Student: Which surface of the target, a DUF721 domain-containing protein from Aquabacterium sp., does this minibinder cover?

Target sequence: MSRPKPSVPDALPVRDALGRSDVLQHLQRRLREAAELLSVARDVLPGELGAQVSSGTLDETGWTLLARSSAAAAKLRQCLPRIEEALARRGRQVNAIKVRVQSAYRP

Starting binder: SARETIKALKKMTKKYYKKYLKTRERLEYVKATAGGSAAAEEEIAALEARLESYRKFLRFLRSLINLYEATHGQ

In silico complex, binder last:
């Protein structure tokens, strides 16, 4: 009775593997940058609207903001000039700010 | 591009899911062949912790794929 011993994968902790992946390092940096942009945007948004907005991705084409509803998206679009101005004051200009309504993930 | 990023994330998901399955197979082997010794219990605990780390990482990868699809998809 000598079944082959199952092989054991790389012993590196998953967190350390994340730190060594070029793709994940790039994504983590972009997610961190997007979170900073969202913080700046929320400083100039009405508090209720800010709660209805989350960050999408940031890349070379621009930054996407996700709104929970079409009404929130419309209000957010009206605020884009203020958001762009606030980003510019912080040296954080982006090529574009896009607004999308997040697809419903309703139960 | 978003498509290339999603493709890379899905490839990584497949890679780590295979690692998860191998680790689970090792856990089953140790449980089936161990006599309940302290050393076996330590290995079982370590393998269970590693499985939980893989589950968390796989959930993280799925959330990134979902984010990219929400941003660039339908």
């Amino acid at each position: 009775m000598s079944r082959p011993k199952p092989s054991v994968p790389d012993a590196l902790p998953v967190r350390d593997a994340l730190g060594r992946s070029d793709v994940l390092q790039h994504l983590q940096r972009r997610l961190r940058e997007a979170a900073e942009l969202l913080s700046v945007a929320r400083d100039v948004l009405p508090g209720e609207l800010g709660a209805q907005v989350s960050s999408g991705t940031l890349d070379e084409t621009g930054w996407t903001l996700l709104a929970r509803s079409s009404a929130a998206a419309a209000k957010l679009r009206q605020c884009l000039p203020r958001i762009e101005e606030a980003l510019a004051r912080r040296g954080r200009q982006v090529n574009a700010i896009k607004v999308r309504v997040q697809s419903a993930y309703r139960p | 591009s978003a498509r290339e990023t999603i493709k890379a994330l899905k490839k990584m998901t497949k890679k780590y899911y295979k690692k998860y399955l191998k680790t689970r197979e090792r856990l089953e082997y140790v449980k089936a062949t161990a006599g309940g010794s302290a050393a076996a219990e330590e290995e079982i605990a370590a393998l269970e912790a590693r499985l939980e780390s893989y589950r968390k990482f796989l959930r993280f990868l799925r959330s990134l794929i979902n984010l990219y699809e929400a941003t660039h998809g339908q």

Tutor: Its two helices cover the target's N-terminal loop around Pro9, a hydrophobic helical stretch including Val14, Leu24 and Leu27, and strands bearing Thr57 and Arg100. Every structure and binding effect we discuss is computed, not measured.

Student: The first mutant changes binder alanine 8 to tryptophan, lysine 22 to arginine and glutamine 74 to methionine. Ala8 grazes target Val23, Lys22 rests on target Pro9, and Gln74 has no steady contact.

Tutor: Predicted binding is improved, making this the current lead, the base for further swaps until something beats it. Trp8 lies against target Ser21, Val23 and Leu24, and probably helps by burying hydrophobic surface.

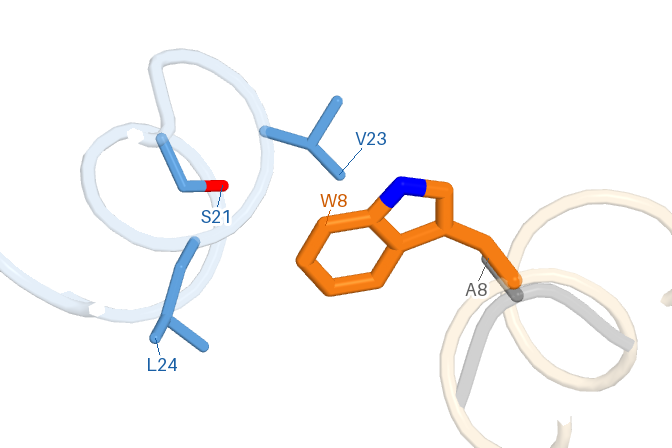
Alanine 8 (gray) to tryptophan (orange), with target Ser21, Val23 and Leu24 in blue. Dashes in these pictures mark polar contacts in a single prediction; the text counts only contacts that most of the models share.

Student: What about lysine 19 to tyrosine and serine 63 to lysine? Lys19 brushes target Pro9, while Ser63 has no partner.

Tutor: Predicted binding is essentially unchanged, so the lead stays. Tyr19 meets target Pro9 and Ala11 without evident benefit, and Lys63 makes no lasting contact.

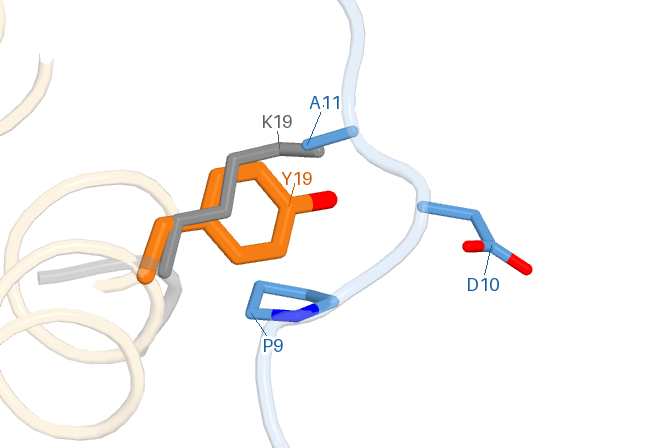
Lysine 19 to tyrosine, beside target Pro9 and Ala11.

Student: Next come threonine 5 to leucine, asparagine 66 to arginine and methionine 74 back to glutamine. Only Thr5 touches the target, at Leu27.

Tutor: This mutant is predicted to bind better and becomes the current lead. Leu5 may suit the greasy Leu27 better than polar threonine does. Arg66 skims target Tyr105 and Arg106, and binder Ala70 gains a backbone hydrogen bond to target Gln102, so the credit is uncertain.

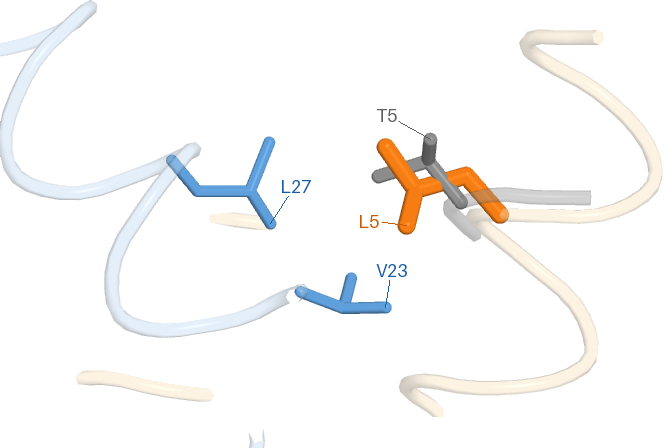
Threonine 5 to leucine, near target Val23 and Leu27.

Student: And tryptophan 8 to leucine, arginine 50 to valine and alanine 70 to tryptophan? Trp8 covers target Val23 and Leu24, Arg50 hydrogen-bonds to target Pro9's backbone, and Ala70's backbone bonds to target Arg100 and Gln102.

Tutor: The predicted effect is strongly negative. Leu8 and Val50 lose touch, while Trp70 leans on target Leu66 and Gln102 without those backbone bonds. Any of these losses could matter.

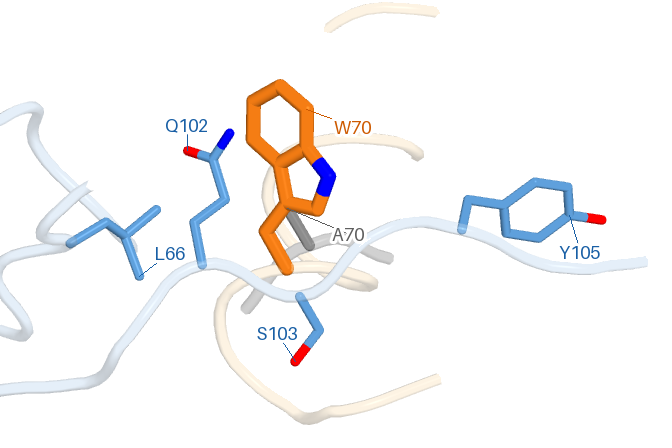
Alanine 70 to tryptophan, with target Leu66, Gln102 and Tyr105.

Student: How do leucine 9 to tryptophan and arginine 66 to tryptophan fare? Leu9 grazes target Leu24 and Leu27, and Arg66 grazes target Tyr105 and Arg106.

Tutor: Predicted binding is greatly reduced, and the binder cannot be placed reliably. Perhaps one or both rings are too bulky.

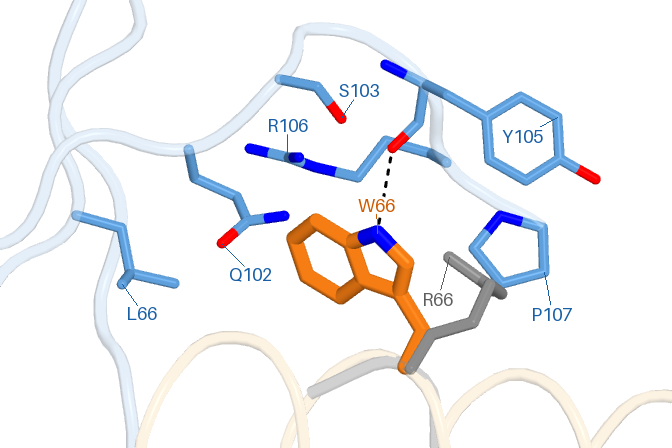
Arginine 66 to tryptophan, near target Tyr105 and Arg106.

Student: Suppose we change leucine 5 to tyrosine, beside target Leu27, and arginine 66 to glutamate, where it skims target Arg106?

Tutor: That is predicted to bind worse. Tyr5 adds target Val23 and Glu66 makes a backbone hydrogen bond to Arg106, but binder Glu25 loses its salt bridge to target Arg3. The local contacts do not explain the decline.

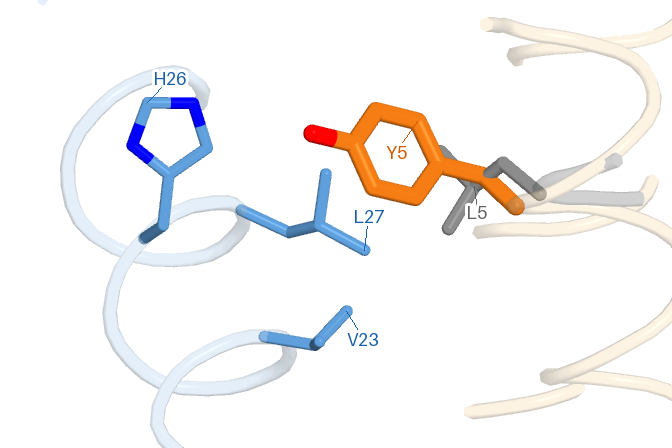
Leucine 5 to tyrosine, with target Val23, His26 and Leu27.

Student: Take phenylalanine 57 to aspartate, phenylalanine 60 to tyrosine and threonine 71 to histidine. On the target, Phe57 contacts Val14, Ala17 and Leu24, Phe60 contacts Gln28 and Leu31, and Thr71 hydrogen-bonds to Thr57 and Arg100.

Tutor: Predicted binding is sharply reduced, with no trustworthy arrangement of the complex. Burying aspartate's charge in a hydrophobic patch is a plausible cause, though the other swaps may contribute.

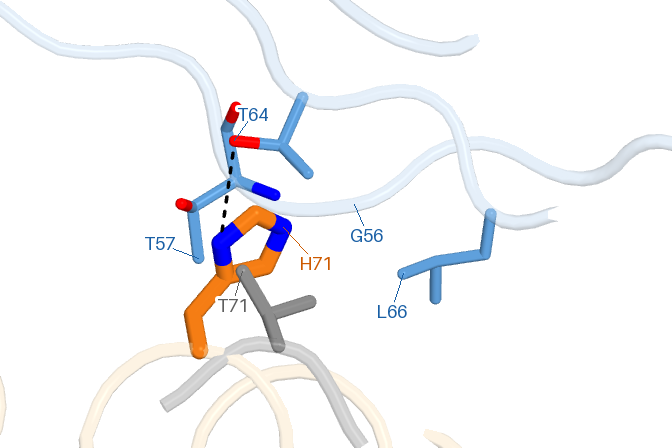
Threonine 71 to histidine, beside target Thr57 and Thr64.

Student: What of phenylalanine 60 to leucine and tyrosine 68 to histidine? Phe60 sits against target Gln28 and Leu31, and Tyr68 against target Leu27 and Thr57.

Tutor: The pair is predicted to bind far worse. Leu60 only brushes target Leu18 and Gln28, and His68 keeps just Thr57, suggesting too little coverage of the target's helical face.

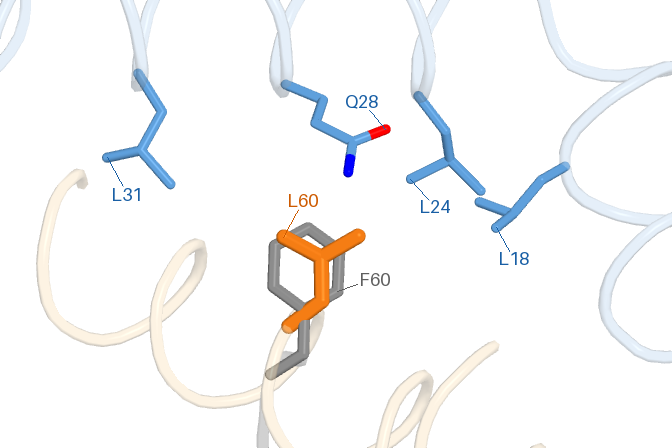
Phenylalanine 60 to leucine, among target Leu18, Gln28 and Leu31.

Student: Now arginine 26 to lysine, arginine 50 to lysine and serine 53 to threonine. Arg26 lies by target Lys5 and Pro6, Arg50 bonds to target Pro9, and Ser53 touches target Pro13.

Tutor: The predicted effect is about neutral. Lys26 disengages, Lys50 grazes target Ala11 and Thr53 meets target Val14, so neither arginine's contacts seem essential.

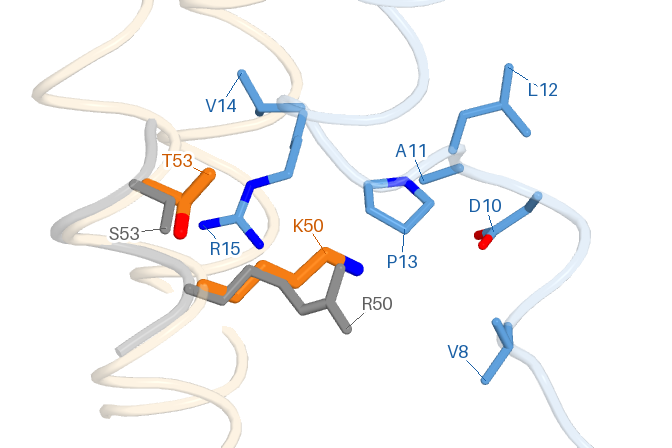
Arginine 50 to lysine and serine 53 to threonine, near target Ala11, Pro13 and Val14.

Student: And arginine 50 to glutamate with tyrosine 68 to leucine? Arg50 has that Pro9 bond, and Tyr68 spans target Leu27 and Thr57.

Tutor: Predicted binding is reduced. Glu50 touches Pro9 without the bond, and Leu68 retains only Thr57. Since lysine also loses that bond, the negative charge or the lost Leu27 contact seems likelier to blame.

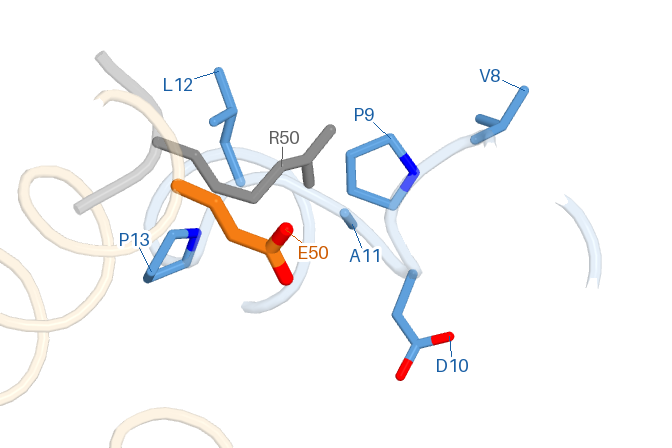
Arginine 50 to glutamate, beside target Pro9, Asp10 and Ala11.

Student: What happens with phenylalanine 57 to glutamate and leucine 64 to valine? Phe57 occupies the patch around target Leu24, and Leu64 touches target Leu31.

Tutor: The predicted effect is heavily negative, and no dependable pose emerges. Both mutants with an acid at 57 behave this way, hinting that the site needs a hydrophobic residue, although neither isolates it.

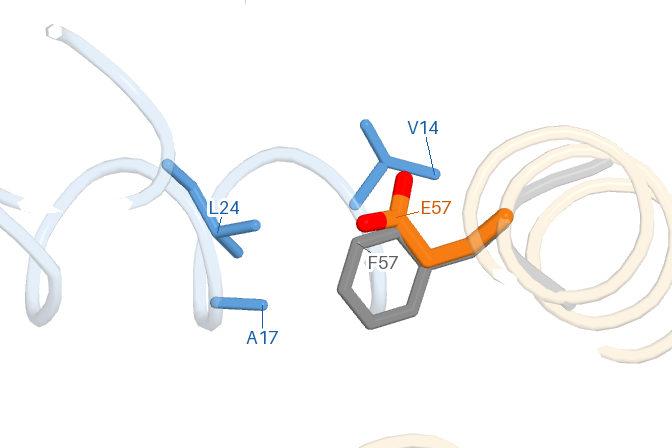
Phenylalanine 57 to glutamate, overlaid on the earlier pose, with target Val14, Ala17 and Leu24.

Student: Consider leucine 9 to valine, tyrosine 16 to leucine and arginine 26 to glutamine. On the target, Leu9 skims Leu24 and Leu27, Tyr16 covers Pro13 and Ala17, and Arg26 meets Pro6.

Tutor: This is predicted to bind much worse. The binder shifts, with Val9 grazing Leu24, Leu16 scarcely reaching Pro13 and Gln26 on target Val8. The smaller side chains may seat the first helix less well.

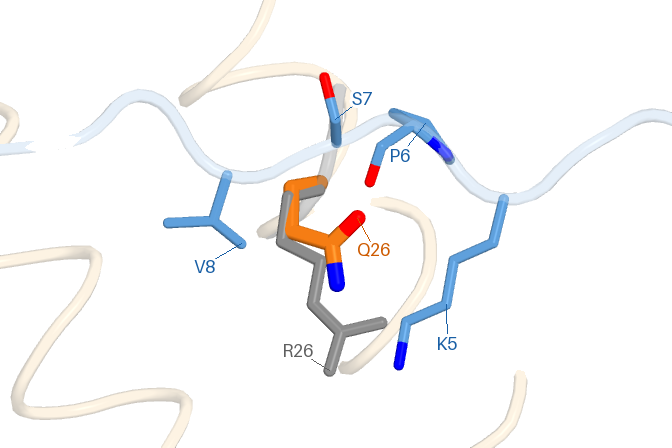
Arginine 26 to glutamine near target Lys5, Pro6 and Val8, with the old binder overlaid on the new pose.

Student: How about tyrosine 29 to aspartate, leucine 67 to glutamine and threonine 71 to serine? Tyr29 rests on target Lys5 and Pro6, Leu67 on target Gly56, Thr57 and Tyr105, and Thr71 bonds to target Thr57 and Arg100.

Tutor: Predicted binding is severely reduced. Gln67 hydrogen-bonds to the backbone of target Ser55 and Gly56, but Asp29 loses contact and Ser71 lacks the Arg100 bond. New polar bonds apparently cannot repay the losses.

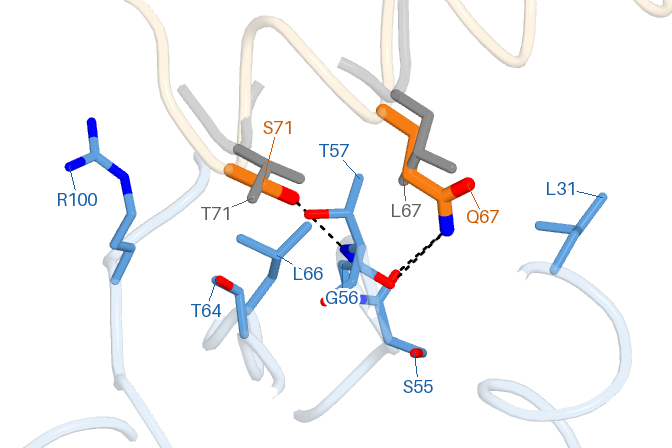
Threonine 71 to serine and leucine 67 to glutamine, with target Ser55, Gly56, Thr57 and Arg100.

Student: What about serine 63 to lysine with tyrosine 68 to glutamine? Ser63 still has no partner, and Tyr68 contacts target Leu27 and Thr57.

Tutor: The predicted effect is positive, and both swaps join the current lead. Lys63 reaches target Leu31, Gln68 only brushes the tyrosine's partners, and binder Leu64 settles on Leu27. Lys63 showed no benefit earlier, and other replacements at 68 accompanied declines, so this particular repacking may be what helps.

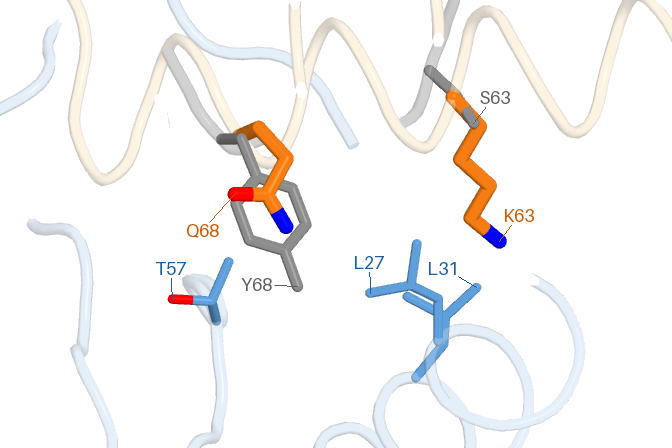
Tyrosine 68 to glutamine and serine 63 to lysine, near target Leu27, Leu31 and Thr57.

Student: Then lysine 19 to tyrosine, serine 53 to glutamate and leucine 67 to valine? Their target partners are, respectively, Pro9, Pro13, and Gly56 with Thr57.

Tutor: The mutant is predicted to bind worse. Tyr19 moves to target Ala11 and Glu53 to target Val14. Val67 keeps its partners, but binder Ala70 and His72 each lose a hydrogen bond, possibly loosening that end.

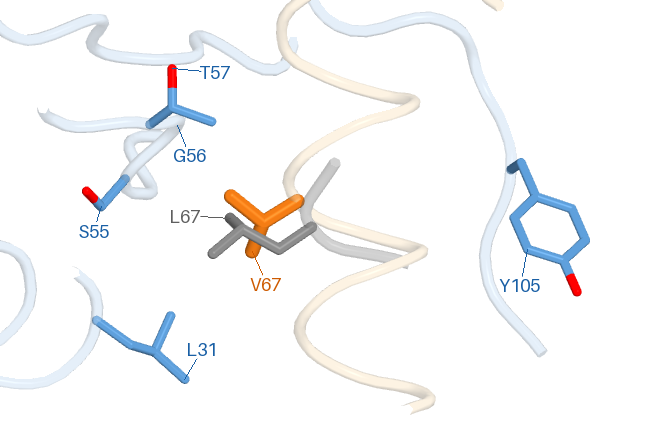
Leucine 67 to valine, beside target Gly56 and Thr57.

Student: And lysine 19 to tyrosine with threonine 23 to isoleucine? Lys19 lies on target Pro9, while Thr23 grazes it and target Val8.

Tutor: Predicted binding is practically unchanged. Tyr19 covers target Pro9 and Ala11, and Ile23 hardly reaches Val8. Tyrosine again seems tolerated, which points to the other swaps in the previous mutant.

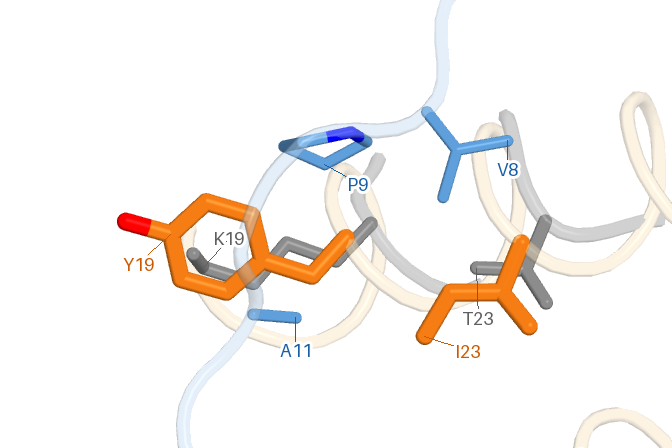
Lysine 19 to tyrosine and threonine 23 to isoleucine, with target Val8, Pro9 and Ala11.

Student: Next are tryptophan 8 to alanine, arginine 22 to glycine and arginine 26 to glutamate. On the target, Trp8 covers Val23 and Leu24, Arg22 meets Pro9, and Arg26 touches Val8 and the like-charged Lys5.

Tutor: Here predicted binding is greatly reduced. Glu26 gains a salt bridge to target Arg3, yet Ala8 and Gly22 make no steady contact. Losing the ring probably hurts, and glycine may destabilize the helix.

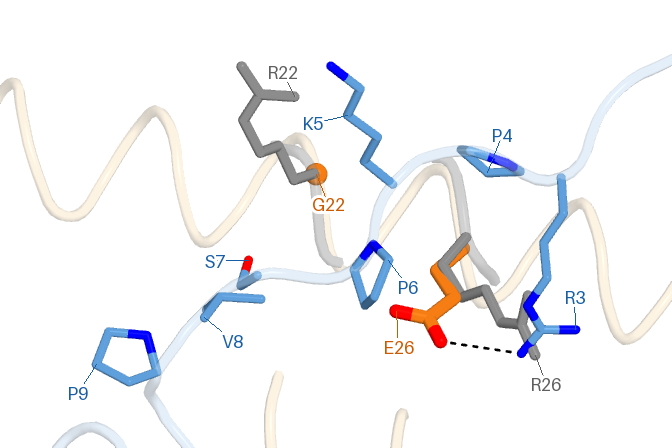
Arginine 26 to glutamate and arginine 22 to glycine, near target Arg3, Lys5 and Pro9.

Student: What follows from lysine 19 to arginine, leucine 47 to valine and phenylalanine 60 to tyrosine? They touch target Pro9, Val8 and Gln28, respectively.

Tutor: The predicted effect is negative. Arg19 keeps Pro9, Val47 loses contact, and Tyr60 meets target Leu18 and hydrogen-bonds to Gln28. Binder Lys63 and Leu64 slip off target Leu31 and Leu27, which may outweigh that bond.

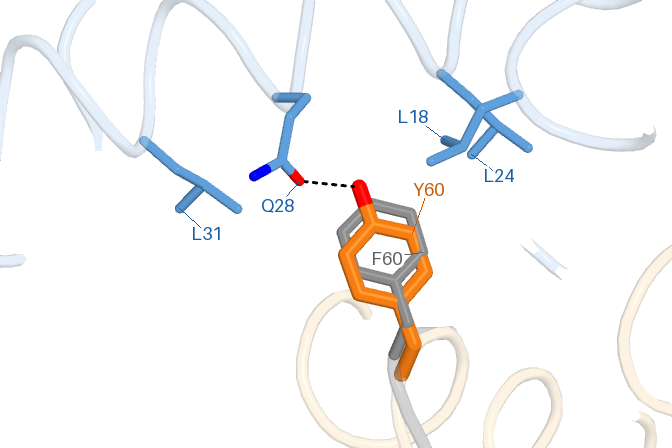
Phenylalanine 60 to tyrosine, among target Leu18, Gln28 and Leu31.

Student: And leucine 47 to isoleucine, tyrosine 54 to leucine and lysine 63 to isoleucine? Leu47 contacts target Val8, Tyr54 skims target Pro9 and Ala11, and Lys63 rests on target Leu31.

Tutor: It is predicted to bind about equally well. Ile47 disengages, Leu54 grazes target Val14 and Ile63 grazes Leu31, suggesting these positions are forgiving.

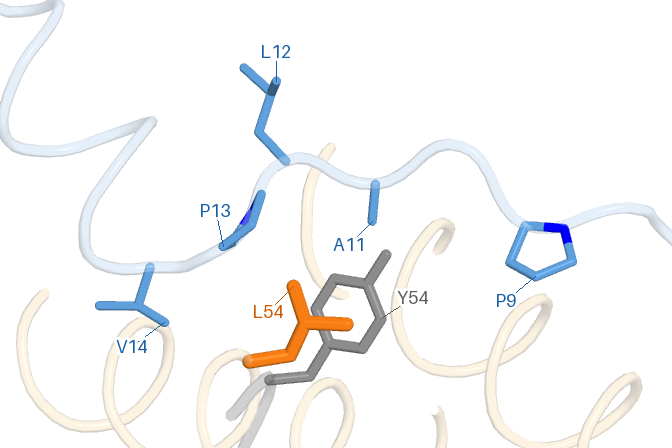
Tyrosine 54 to leucine, near target Pro9, Ala11 and Val14.

Student: Which design comes out best overall?

Tutor: The current lead, carrying Leu5, Trp8, Arg22, Lys63, Arg66 and Gln68. It is predicted to bind far better than the start, with a confidently modelled interface.

Its sequence: SARELIKWLKKMTKKYYKKYLRTRERLEYVKATAGGSAAAEEEIAALEARLESYRKFLRFLRKLIRLQEATHGQ

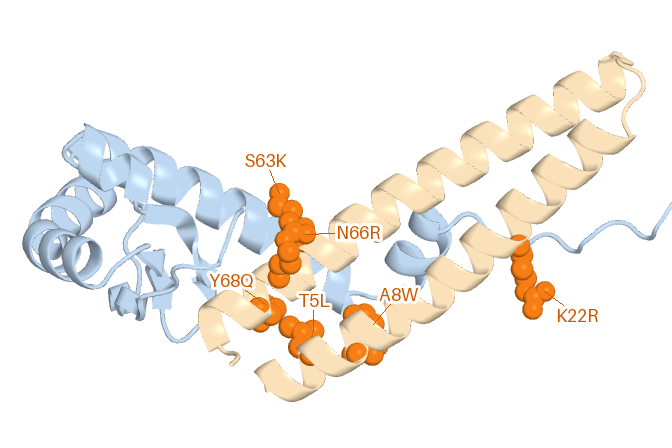
The final complex, with the target pale blue, the binder pale orange and side chains that differ from the start as orange spheres.

Student: So what does this target want from a binder?

Tutor: The swaps come in groups, so individual roles are inferred. The predictions favor hydrophobic coverage of the target's helical face: binder Leu5 and Leu64 on Leu27, a large ring at 8 over Val23 and Leu24, Phe57 on Ala17 and Leu24, and Phe60 by Gln28.

At the strands, they favor keeping binder Leu67 against target Gly56 and Thr57, along with the hydrogen bonds from binder Ala70, Thr71 and His72 to the patch formed by target Thr57, Arg100 and Gln102. Binder Tyr16 and Tyr29 also seem worth keeping, whereas positions 19, 23, 54 and 63 tolerate some variety, and 68 need not be aromatic.

They disfavor acids at binder position 57, shrinking the rings at 8 or 60, and tryptophans at 9 and 66 together. Above all, they argue against giving up hydrophobic packing to gain a hydrogen bond or salt bridge.